The target is a hemerythrin family protein from Nitrogeniibacter.

Target sequence: MDLERSPQDGAPIVWEAGFETGIADMDEQHHILIDTLNEAQAKLRGEVRHEAIDQLLRDLLAYALYHFEAEEAMMQAADYAARQPETADAHVAQHREFAARIVAFRDRFTSTGELDREALLAFLGTWLREHILGIDQALARFIHAHPV

Starting binder sequence: QSEAEKLYEKFKKKLYAFYYKIKKAIKDGDKKELKKLLKELEEAFKRFLALFKKYGPGDKRFKSLLYFFDFLLNRLKSAIAQ

Here is the predicted structure of the unmutated complex.
């Protein structure tokens, strides 16, 4: 890890072949989520108004909730909780962690007017990559191996 | 398959199309297009809500589209206000 580059390391996430899950809806949703995160990074690097920060956090949360509900519907259709209970629980826990963390950033910003931009950007990038490259791939592999 | 599934898929595709049209209009600074898209999206939302009341209560797929509508509407309103 190159800590000397951390402010610039909020550079745009570029779609990689490893992000592909092979599930069309999941891949489309991941593209839009990455777009939304890249837009947040760009705004936070520049001069940004107080209202724009709140809107950015609201937008990120709203799209994430759409994506998480859609993934949990895929999990339900595949009977994932019954067949892979620990992995299914961990998957939902990652969704809840993301939402709770964004709410916490937003609450702190609303109450103090301050936002730790580097902490937020690091969290978003790390969480998204680990989620997409890790537990989302596990779900996709399960769905591919157990076609409905 | 079912009529509800066909409508869900139709709205989902429509919302993806709205997302990319909004993204382009924001990039171009085209507030006229943004206002047109807002009106169109609000009309689509009204039709969706009517179908949601009929087919959607308790359906996670329809529920997820409520979040997607919320996301797009908020982006449009914010972009127009700038």
């Amino acid at each position: 890890m190159d800590l000397e580059r951390s402010p610039q390391d909020g550079a745009p996430i570029v779609w990689e072949a490893g992000f592909e899950t092979g599930i069309a809806d999941m891949d489309e949703q991941h593209h839009i989520l990455i777009d939304t995160l890249n837009e947040a990074q760009a705004k936070l690097r520049g001069e940004v108004r107080h209202e724009a920060i709140d809107q950015l956090l609201r937008d990120l949360l709203a799209y994430a909730l759409y994506h998480f509900e859609a993934e949990e519907a895929m999990m339900q259709a595949a009977d994932y909780a019954a067949r892979q209970p620990e992995t299914a629980d961990a998957h939902v826990a990652q969704h809840r962690e993301f939402a709770a963390r964004i709410v916490a950033f937003r609450d702190r910003f609303t109450s103090t007017g301050e936002l730790d931009r580097e902490a937020l950007l690091a969290f978003l990038g790390t969480w998204l990559r680990e989620h997409i490259l890790g537990i989302d791939q596990a779900l996709a592999r399960f769905i591919h191996a157990h076609p409905v | 398959q079912s009529e509800a599934e066909k409508l869900y898929e139709k709205f989902k595709k429509k919302l993806y199309a709205f997302y990319y049209k909004i993204k382009k209009a924001i990039k171009d600074g085209d507030k006229k297009e943004l206002k047109k898209l807002l009106k169109e999206l609000e009309e689509a939302f009204k039709r969706f809500l009517a179908l949601f009341k009929k087919y959607g209560p308790g359906d996670k797929r329809f529920k997820s589209l409520l979040y997607f509508f919320d996301f797009l509407l908020n982006r449009l309103k914010s972009a127009i206000a700038q």

All structures and binding effects described here are model predictions, and none is an experimental finding.

## Variant 1: positions 23, 60, 65 and 74

The binder receives K23M/K60S/L65K/N74A. K23, on its first helix, forms a salt bridge with target D35, and K60, on its third, forms one with target E69. Binder L65 and N74 only graze the target.

Predicted binding is much weaker than for the starting design, which remains the incumbent. The model cannot place the variant with confidence. Removing lysines that face an acidic surface is a plausible cause, though the changes cannot be judged separately.

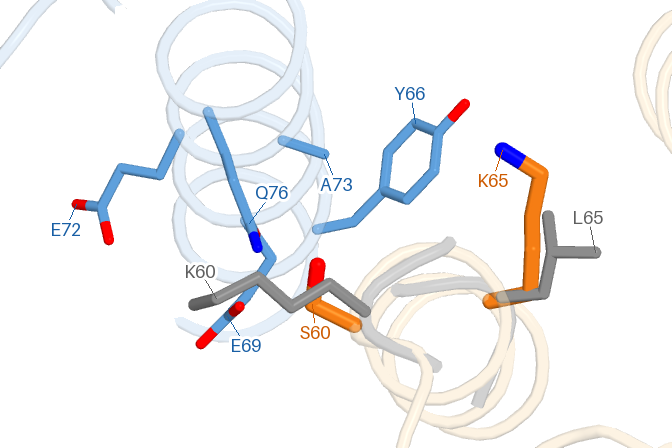
K60S and L65K, laid onto the earlier pose near target Y66, E69 and E72, with old side chains gray, new ones orange and target residues blue. Only one of the repeated predictions is pictured each time, with dashes for its possible hydrogen bonds; the discussion ignores those that don't recur across predictions.

## Variant 2: positions 71 and 75

F71L/R75V alters the binder's third helix, where F71 lies against target D59, A62 and Y63, and R75 pairs with target E39.

The variant is far inferior by the score and is dropped. L71 keeps target D59 and Y63 but no longer reaches A62, while V75 finds no steady partner. Leucine may be too small to replace the ring, although a salt bridge disappears at the same time.

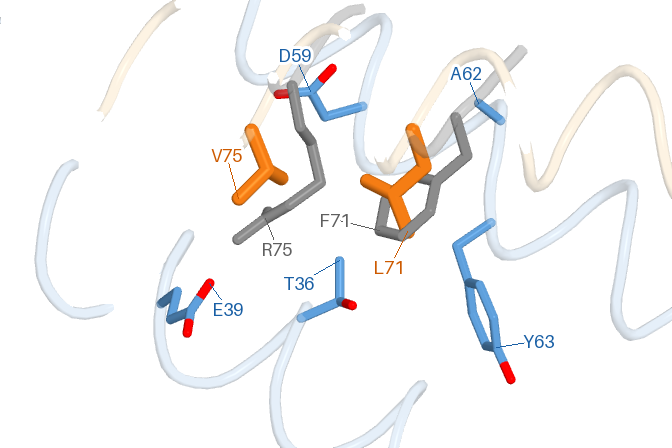
F71L and R75V beside target E39, D59, A62 and Y63.

## Variant 3: positions 16, 23, 68 and 71

In Y16W/K23M/F68Y/F71S, binder K23 and F71 change again, along with Y16 and F68. Y16 rests on target E28 and I32 and hydrogen-bonds to Q29 and Y66. F68 lies against target Y63 and Y66.

Predicted binding weakens sharply, and the incumbent stays. No reliable pose emerges. Reshaping or removing several interface rings at once probably spoils the fit.

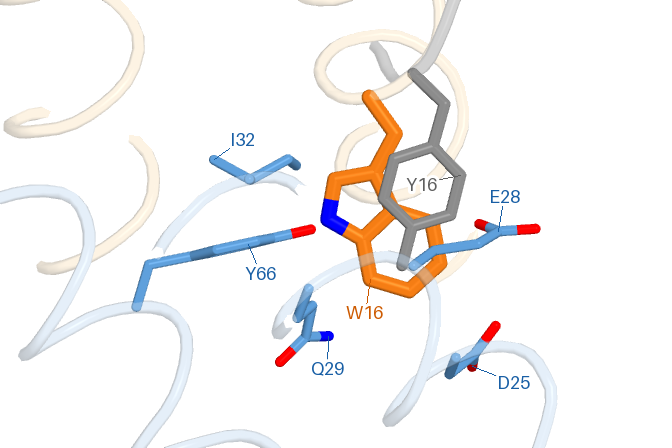
Y16W among target D25, E28, Q29, I32 and Y66.

## Variant 4: positions 16, 63, 68 and 75

Y16H/K63R/F68R/R75Q replaces the same rings at binder positions 16 and 68. It also changes K63 and R75, which form salt bridges with target E69 and E39, respectively.

By the score, this set is far inferior and is discarded. H16 retains only target E28, and R68 hydrogen-bonds to target Y66 but loses Y63. R63 keeps its bridge, and Q75 hydrogen-bonds to target D59. The new polar contacts seem a poor exchange for the lost aromatic packing.

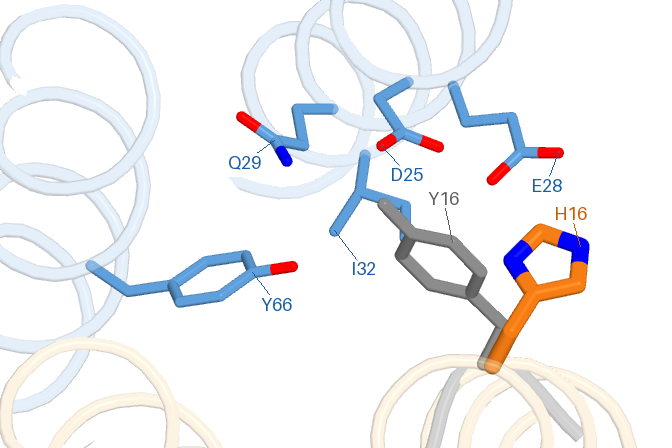
Y16H with target E28, Q29, I32 and Y66.

## Variant 5: positions 19, 23, 63 and 64

The changes are Y19I/K23T/K63R/S64L. Binder Y19 covers target I32 and hydrogen-bonds to D35, the partner of binder K23. Binder K63 pairs with target E69, and S64 sits against target Y66 and E69.

The incumbent holds, as predicted binding is much weaker. The variant's placement is uncertain, so explanations are tentative: neither isoleucine nor threonine is likely to maintain the polar links to target D35, and leucine may crowd the serine's site.

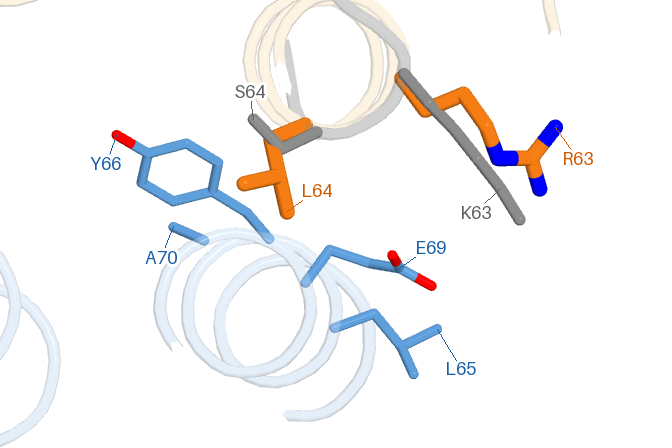
S64L and K63R, laid onto the earlier pose beside target L65, Y66, E69 and A70.

## Variant 6: positions 61 and 82

R61V/Q82D changes a third-helix arginine that only brushes target A73, and the binder's terminal residue, which has no steady contact.

The variant is superior by the score and becomes the incumbent, with both changes carried forward. V61 packs against target A73, while D82 stays out of contact. A compact nonpolar group plausibly suits the alanine's methyl better than a long charged chain does, but the pair is not separated.

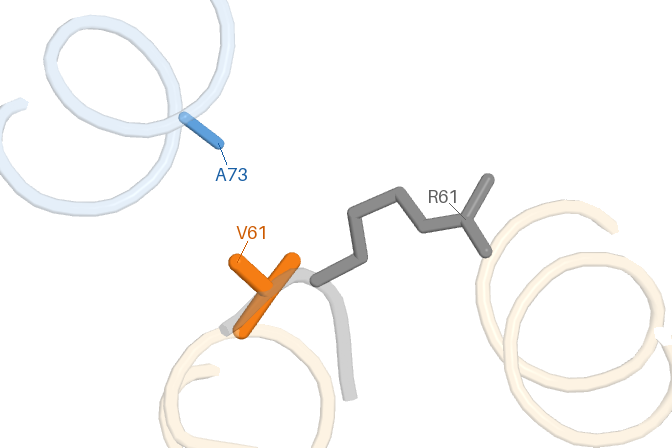
R61V next to target A73.

## Variant 7: positions 67 and 71

Y67V/F71Y acts on the binder's third helix. In the incumbent, Y67 lies over target L65 and Y66, and F71 meets target I32, D59 and Y63.

Predicted binding is much weaker, so neither change is kept. V67 reaches only target Y66. Y71 gains a hydrogen bond to target T36 but loses I32. The likely cost is reduced nonpolar packing, which the hydrogen bond does not repay.

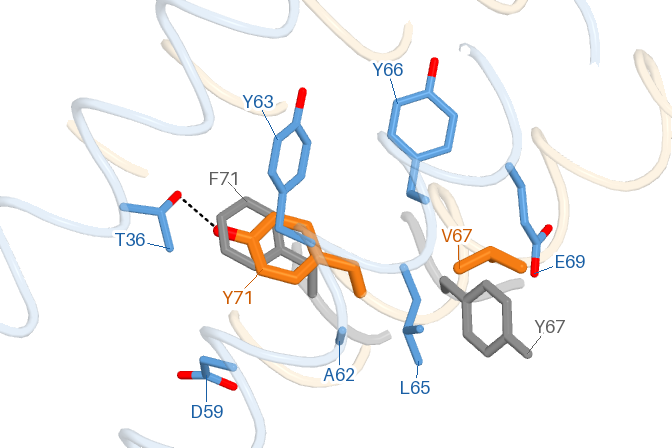
F71Y and Y67V with target T36, D59, Y63, L65 and Y66.

## Variant 8: positions 68 and 71

F68Q/F71Y combines the same tyrosine substitution with a change to binder F68, which lies against target Y63 and Y66.

This pair is also far inferior by the score and is set aside. Q68 hydrogen-bonds to target Y66 but gives up Y63, and Y71 again trades target I32 for T36. The shared F71Y is suspect, yet in both variants a neighboring ring is removed too.

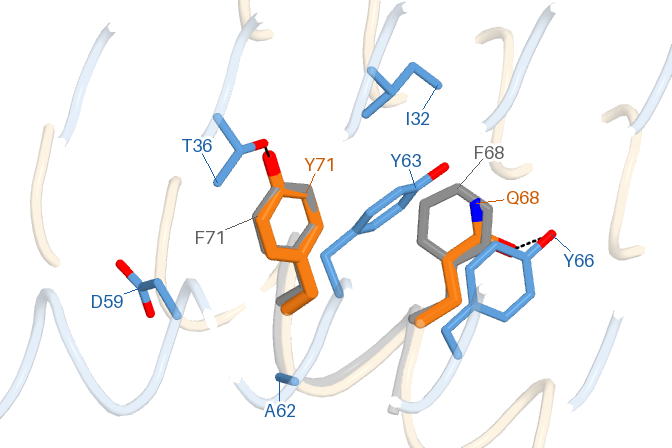
F71Y and F68Q among target I32, T36, D59, Y63 and Y66.

## Variant 9: positions 23 and 65

With K23N/L65I, the binder changes the lysine paired with target D35 and a leucine that skims target Y66.

Predicted binding is weaker, and the incumbent is unchanged. N23 has no steady contact, whereas I65 skims the target much as leucine does. The lost salt bridge is the likelier cause, since asparagine is shorter and uncharged.

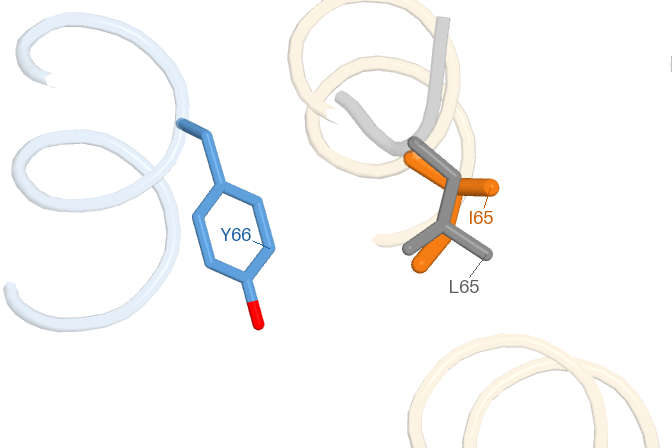
L65I beside target Y66.

## Variant 10: positions 26, 60, 61 and 75

I26K/K60R/V61L/R75I spans both contacting helices. Binder I26 has no steady partner, K60 pairs with target E69, V61 touches target A73, and R75 pairs with target E39.

Predicted binding is stronger, and all four changes enter the new incumbent. K26 takes over the salt bridge to target E39, while I75 packs against target D59. R60 bridges both E69 and E72 of the target, and L61 covers A70 as well as A73. Elsewhere, binder Y8 gains a hydrogen bond to target Y66. Broader charge pairing and packing probably both help, though no single change can be credited.

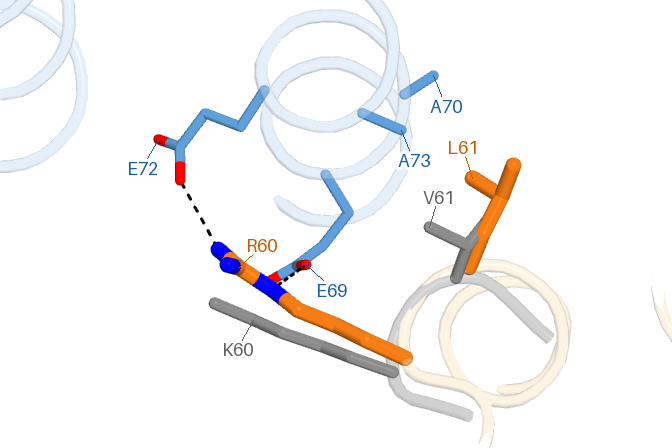
K60R and V61L against target E69, A70, E72 and A73.

## Variant 11: positions 26, 60, 64 and 68

K26E/R60K/S64I/F68L changes binder K26 and R60, the partners of target E39 and of E69 and E72. Binder S64 and F68 both touch target Y66.

The score ranks this variant far inferior, and it is abandoned. E26 puts a negative charge near target E39, and K60 barely reaches its glutamates. I64 adds target A70, and L68 keeps the phenylalanine's partners. The contacts point mainly to poorer charge matching, although altered shapes may also matter.

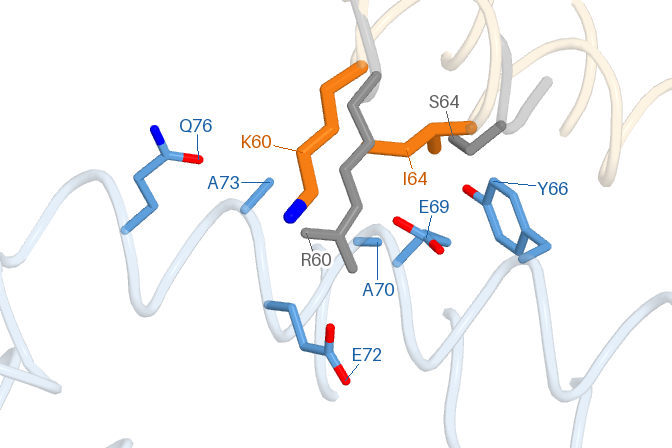
S64I and R60K near target Y66, E69, A70 and E72.

## Variant 12: positions 12 and 71

K12E/F71W replaces binder K12, which forms a salt bridge with target D25, and F71, which now packs against target I32, T36, D59 and Y63.

Predicted binding falls far below that of the incumbent, which stays. E12 hydrogen-bonds to target Q29 and Y66 but lies near the like charge of D25. W71 keeps the old partners and adds target A62. Repulsion, an oversized ring or both may outweigh the added contacts.

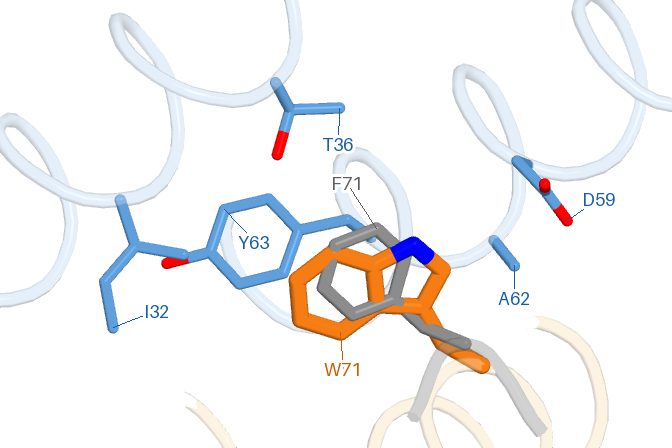
F71W among target I32, T36, D59, A62 and Y63.

## Variant 13: positions 16 and 19

Y16F/Y19W exchanges first-helix tyrosines for other aromatics. In the incumbent, binder Y16 hydrogen-bonds to target D25 and Q29, and Y19 to target D35. Both rest on target I32.

The result is far inferior by the score and is not retained. Both new rings still pack against target I32, but the hydrogen bonds vanish. This suggests that the helix needs polar groups on its rings as well as bulk.

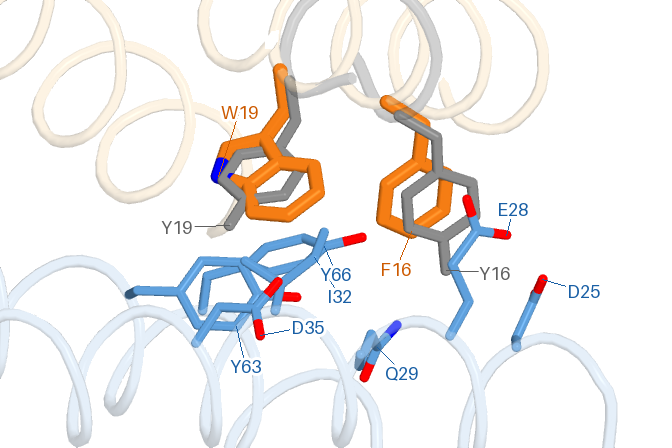
Y16F and Y19W with target D25, Q29, I32 and D35.

## Variant 14: positions 12, 16, 20 and 75

K12I/Y16R/Y20V/I75R alters binder K12 and Y16, both linked to target D25. It also replaces Y20, hydrogen-bonded to target E28, and I75, which lies against target D59.

Predicted binding is weaker, leaving the incumbent in place. R16 forms salt bridges with target D25 and E28, and R75 with E39 and D59. I12 moves to target Y66, V20 loses contact, and position 16 no longer covers target I32. Even on this acidic surface, added salt bridges apparently do not offset the losses.

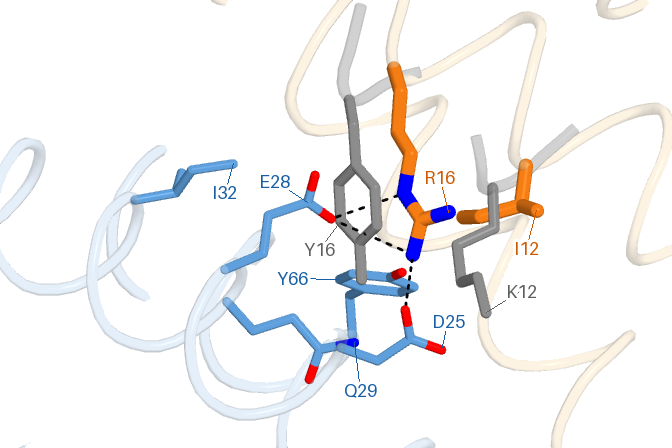
Y16R and K12I near target D25, E28, I32 and Y66.

## Variant 15: positions 15, 19, 20 and 74

In L15N/Y19H/Y20R/N74G, binder L15 has no steady contact and N74 only a marginal one. Y19 and Y20 hydrogen-bond to target D35 and E28, respectively.

Predicted binding is essentially unchanged, and the incumbent is retained. H19 packs against target I32 and D35, R20 forms a salt bridge with target E28, and binder D70 gains one with target R58. N15 and G74 add little contact. Positions 19 and 20 seem to tolerate other polar residues, though gains may be masking losses.

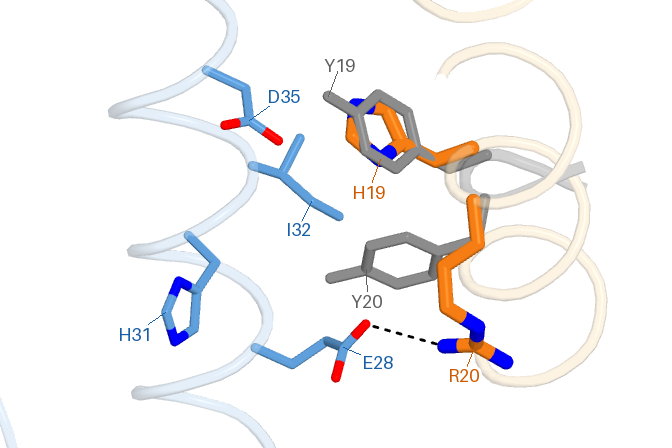
Y19H and Y20R beside target E28, H31, I32 and D35.

## Variant 16: positions 20, 60, 61 and 75

Y20F/R60K/L61M/I75L makes conservative substitutions. Binder Y20 hydrogen-bonds to target E28, R60 bridges target E69 and E72, L61 covers target A70 and A73, and I75 meets target D59.

By the score the variant is far inferior, so it is rejected. F20 and M61 barely reach the target, and L75 has no steady contact. K60 keeps its bridges but comes near the like charge of target R96. Several modest losses of fit probably add up.

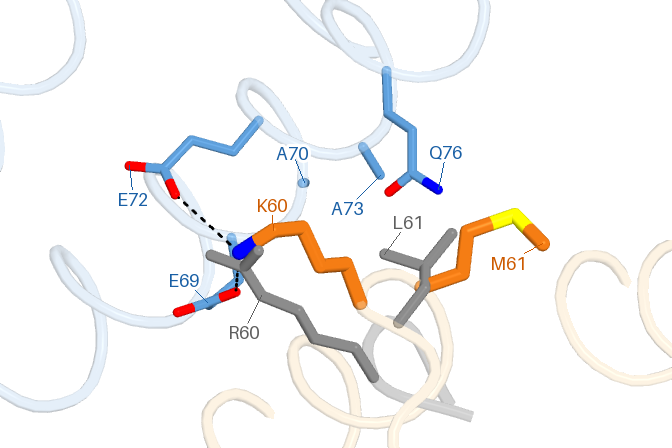
R60K and L61M near target E69, A70, E72 and A73.

## Variant 17: positions 41 and 70

L41V/D70A changes binder L41, on the second helix and without steady target contact, and D70, which grazes target R58 and A62.

Predicted binding is weaker, and both changes are dropped. Neither new residue holds a contact, while binder Y8 and Y16 lose hydrogen bonds to target Y66 and D25. The local contacts explain little, and the effect may be indirect.

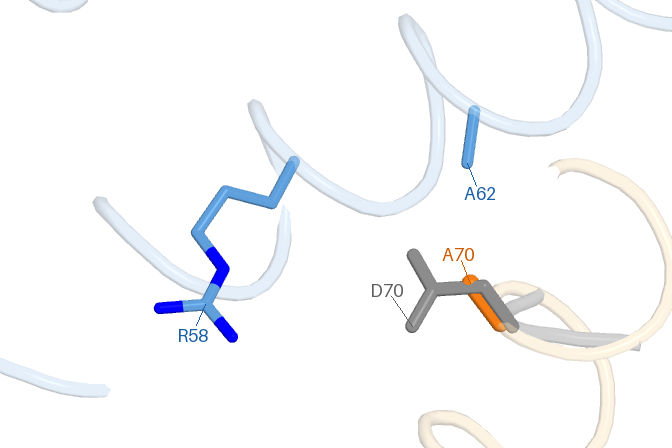
D70A near target R58 and A62.

## Variant 18: positions 1 and 66

Q1M/L66G affects the binder's first residue and a third-helix leucine. Neither has a steady target contact.

The variant proves inferior by the score and is not adopted. The new residues also stay clear of the target, so direct contacts give no explanation. Glycine favors helices poorly and may loosen the one carrying binder Y67, F68 and F71.

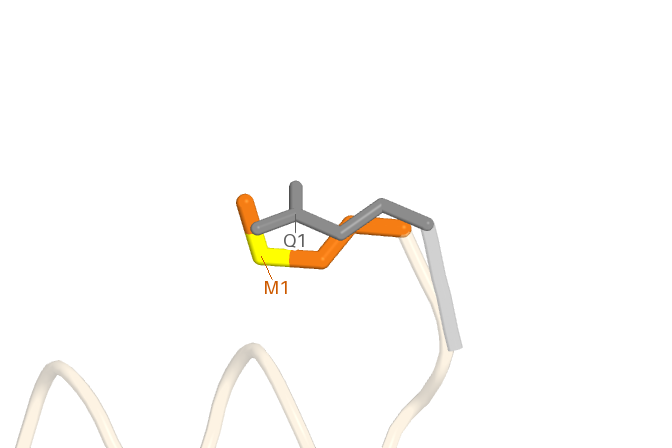
Q1M, with no target residue close enough to be drawn.

## Variant 19: positions 8, 12, 67 and 78

The changes are Y8M/K12E/Y67W/S78Q. Binder Y8 hydrogen-bonds to target Y66, K12 pairs with target D25, Y67 covers target L65 and Y66, and S78 brushes target Q55.

Predicted binding is weaker, so the incumbent stands. M8 loses contact, and E12 again sits near target D25. W67 keeps the tyrosine's partners, while Q78 packs against target Q55 and hydrogen-bonds to D59. The charge reversal and the missing hydroxyl at position 8 plausibly outweigh that gain.

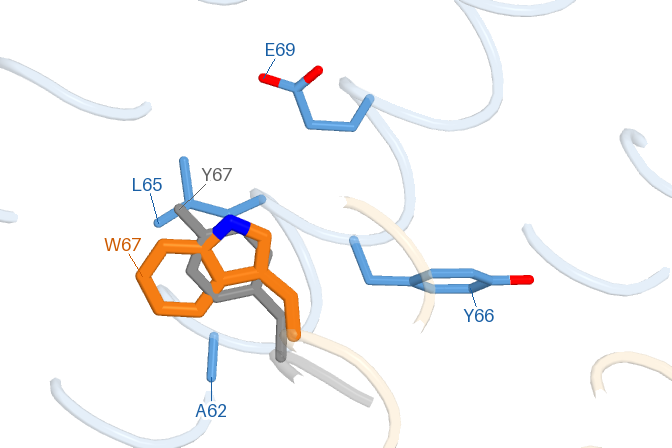
Y67W beside target A62, L65, Y66 and E69.

## What the predictions favor

The best design overall is variant 10, which carries I26K/K60R/R61L/R75I/Q82D relative to the start. It is far superior to the starting design by the score, and its interface is predicted with confidence.

Final binder sequence: QSEAEKLYEKFKKKLYAFYYKIKKAKKDGDKKELKKLLKELEEAFKRFLALFKKYGPGDRLFKSLLYFFDFLLNILKSAIAD

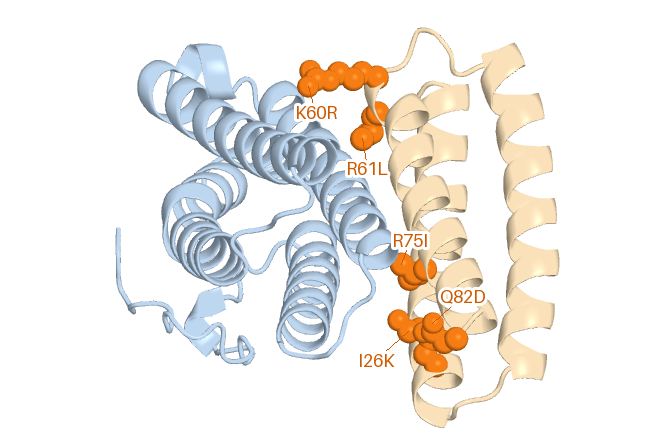
The whole final complex, with the target pale blue, the binder pale orange and side chains that differ from the start as orange spheres.

The predictions favor an aromatic center bordered by positive charge, although every inference rests on changes made in groups. On the binder's third helix, Y67, F68 and F71 cover the target surface formed by I32, T36, D59, Y63, L65 and Y66. On the first, Y16 combines packing on target I32 with hydrogen bonds to D25 and Q29. Every variant replacing one of these rings is inferior by the score. Binder positions 19 and 20 appear more tolerant, accepting histidine and arginine together in place of tyrosines.

Around this center, the predictions favor binder K12, K23 and K26 opposite target D25, D35 and E39, and R60 opposite E69 and E72. Nonpolar binder residues suit position 61, where leucine covers target A70 and A73, and position 75, where isoleucine meets target D59 while K26 serves E39.

The predictions argue against placing acids opposite the target's carboxylates, trading central rings for extra polar contacts, and stripping polar groups from the first helix's tyrosines. Binder residues outside the interface also deserve care, since changes there can weaken predicted binding too.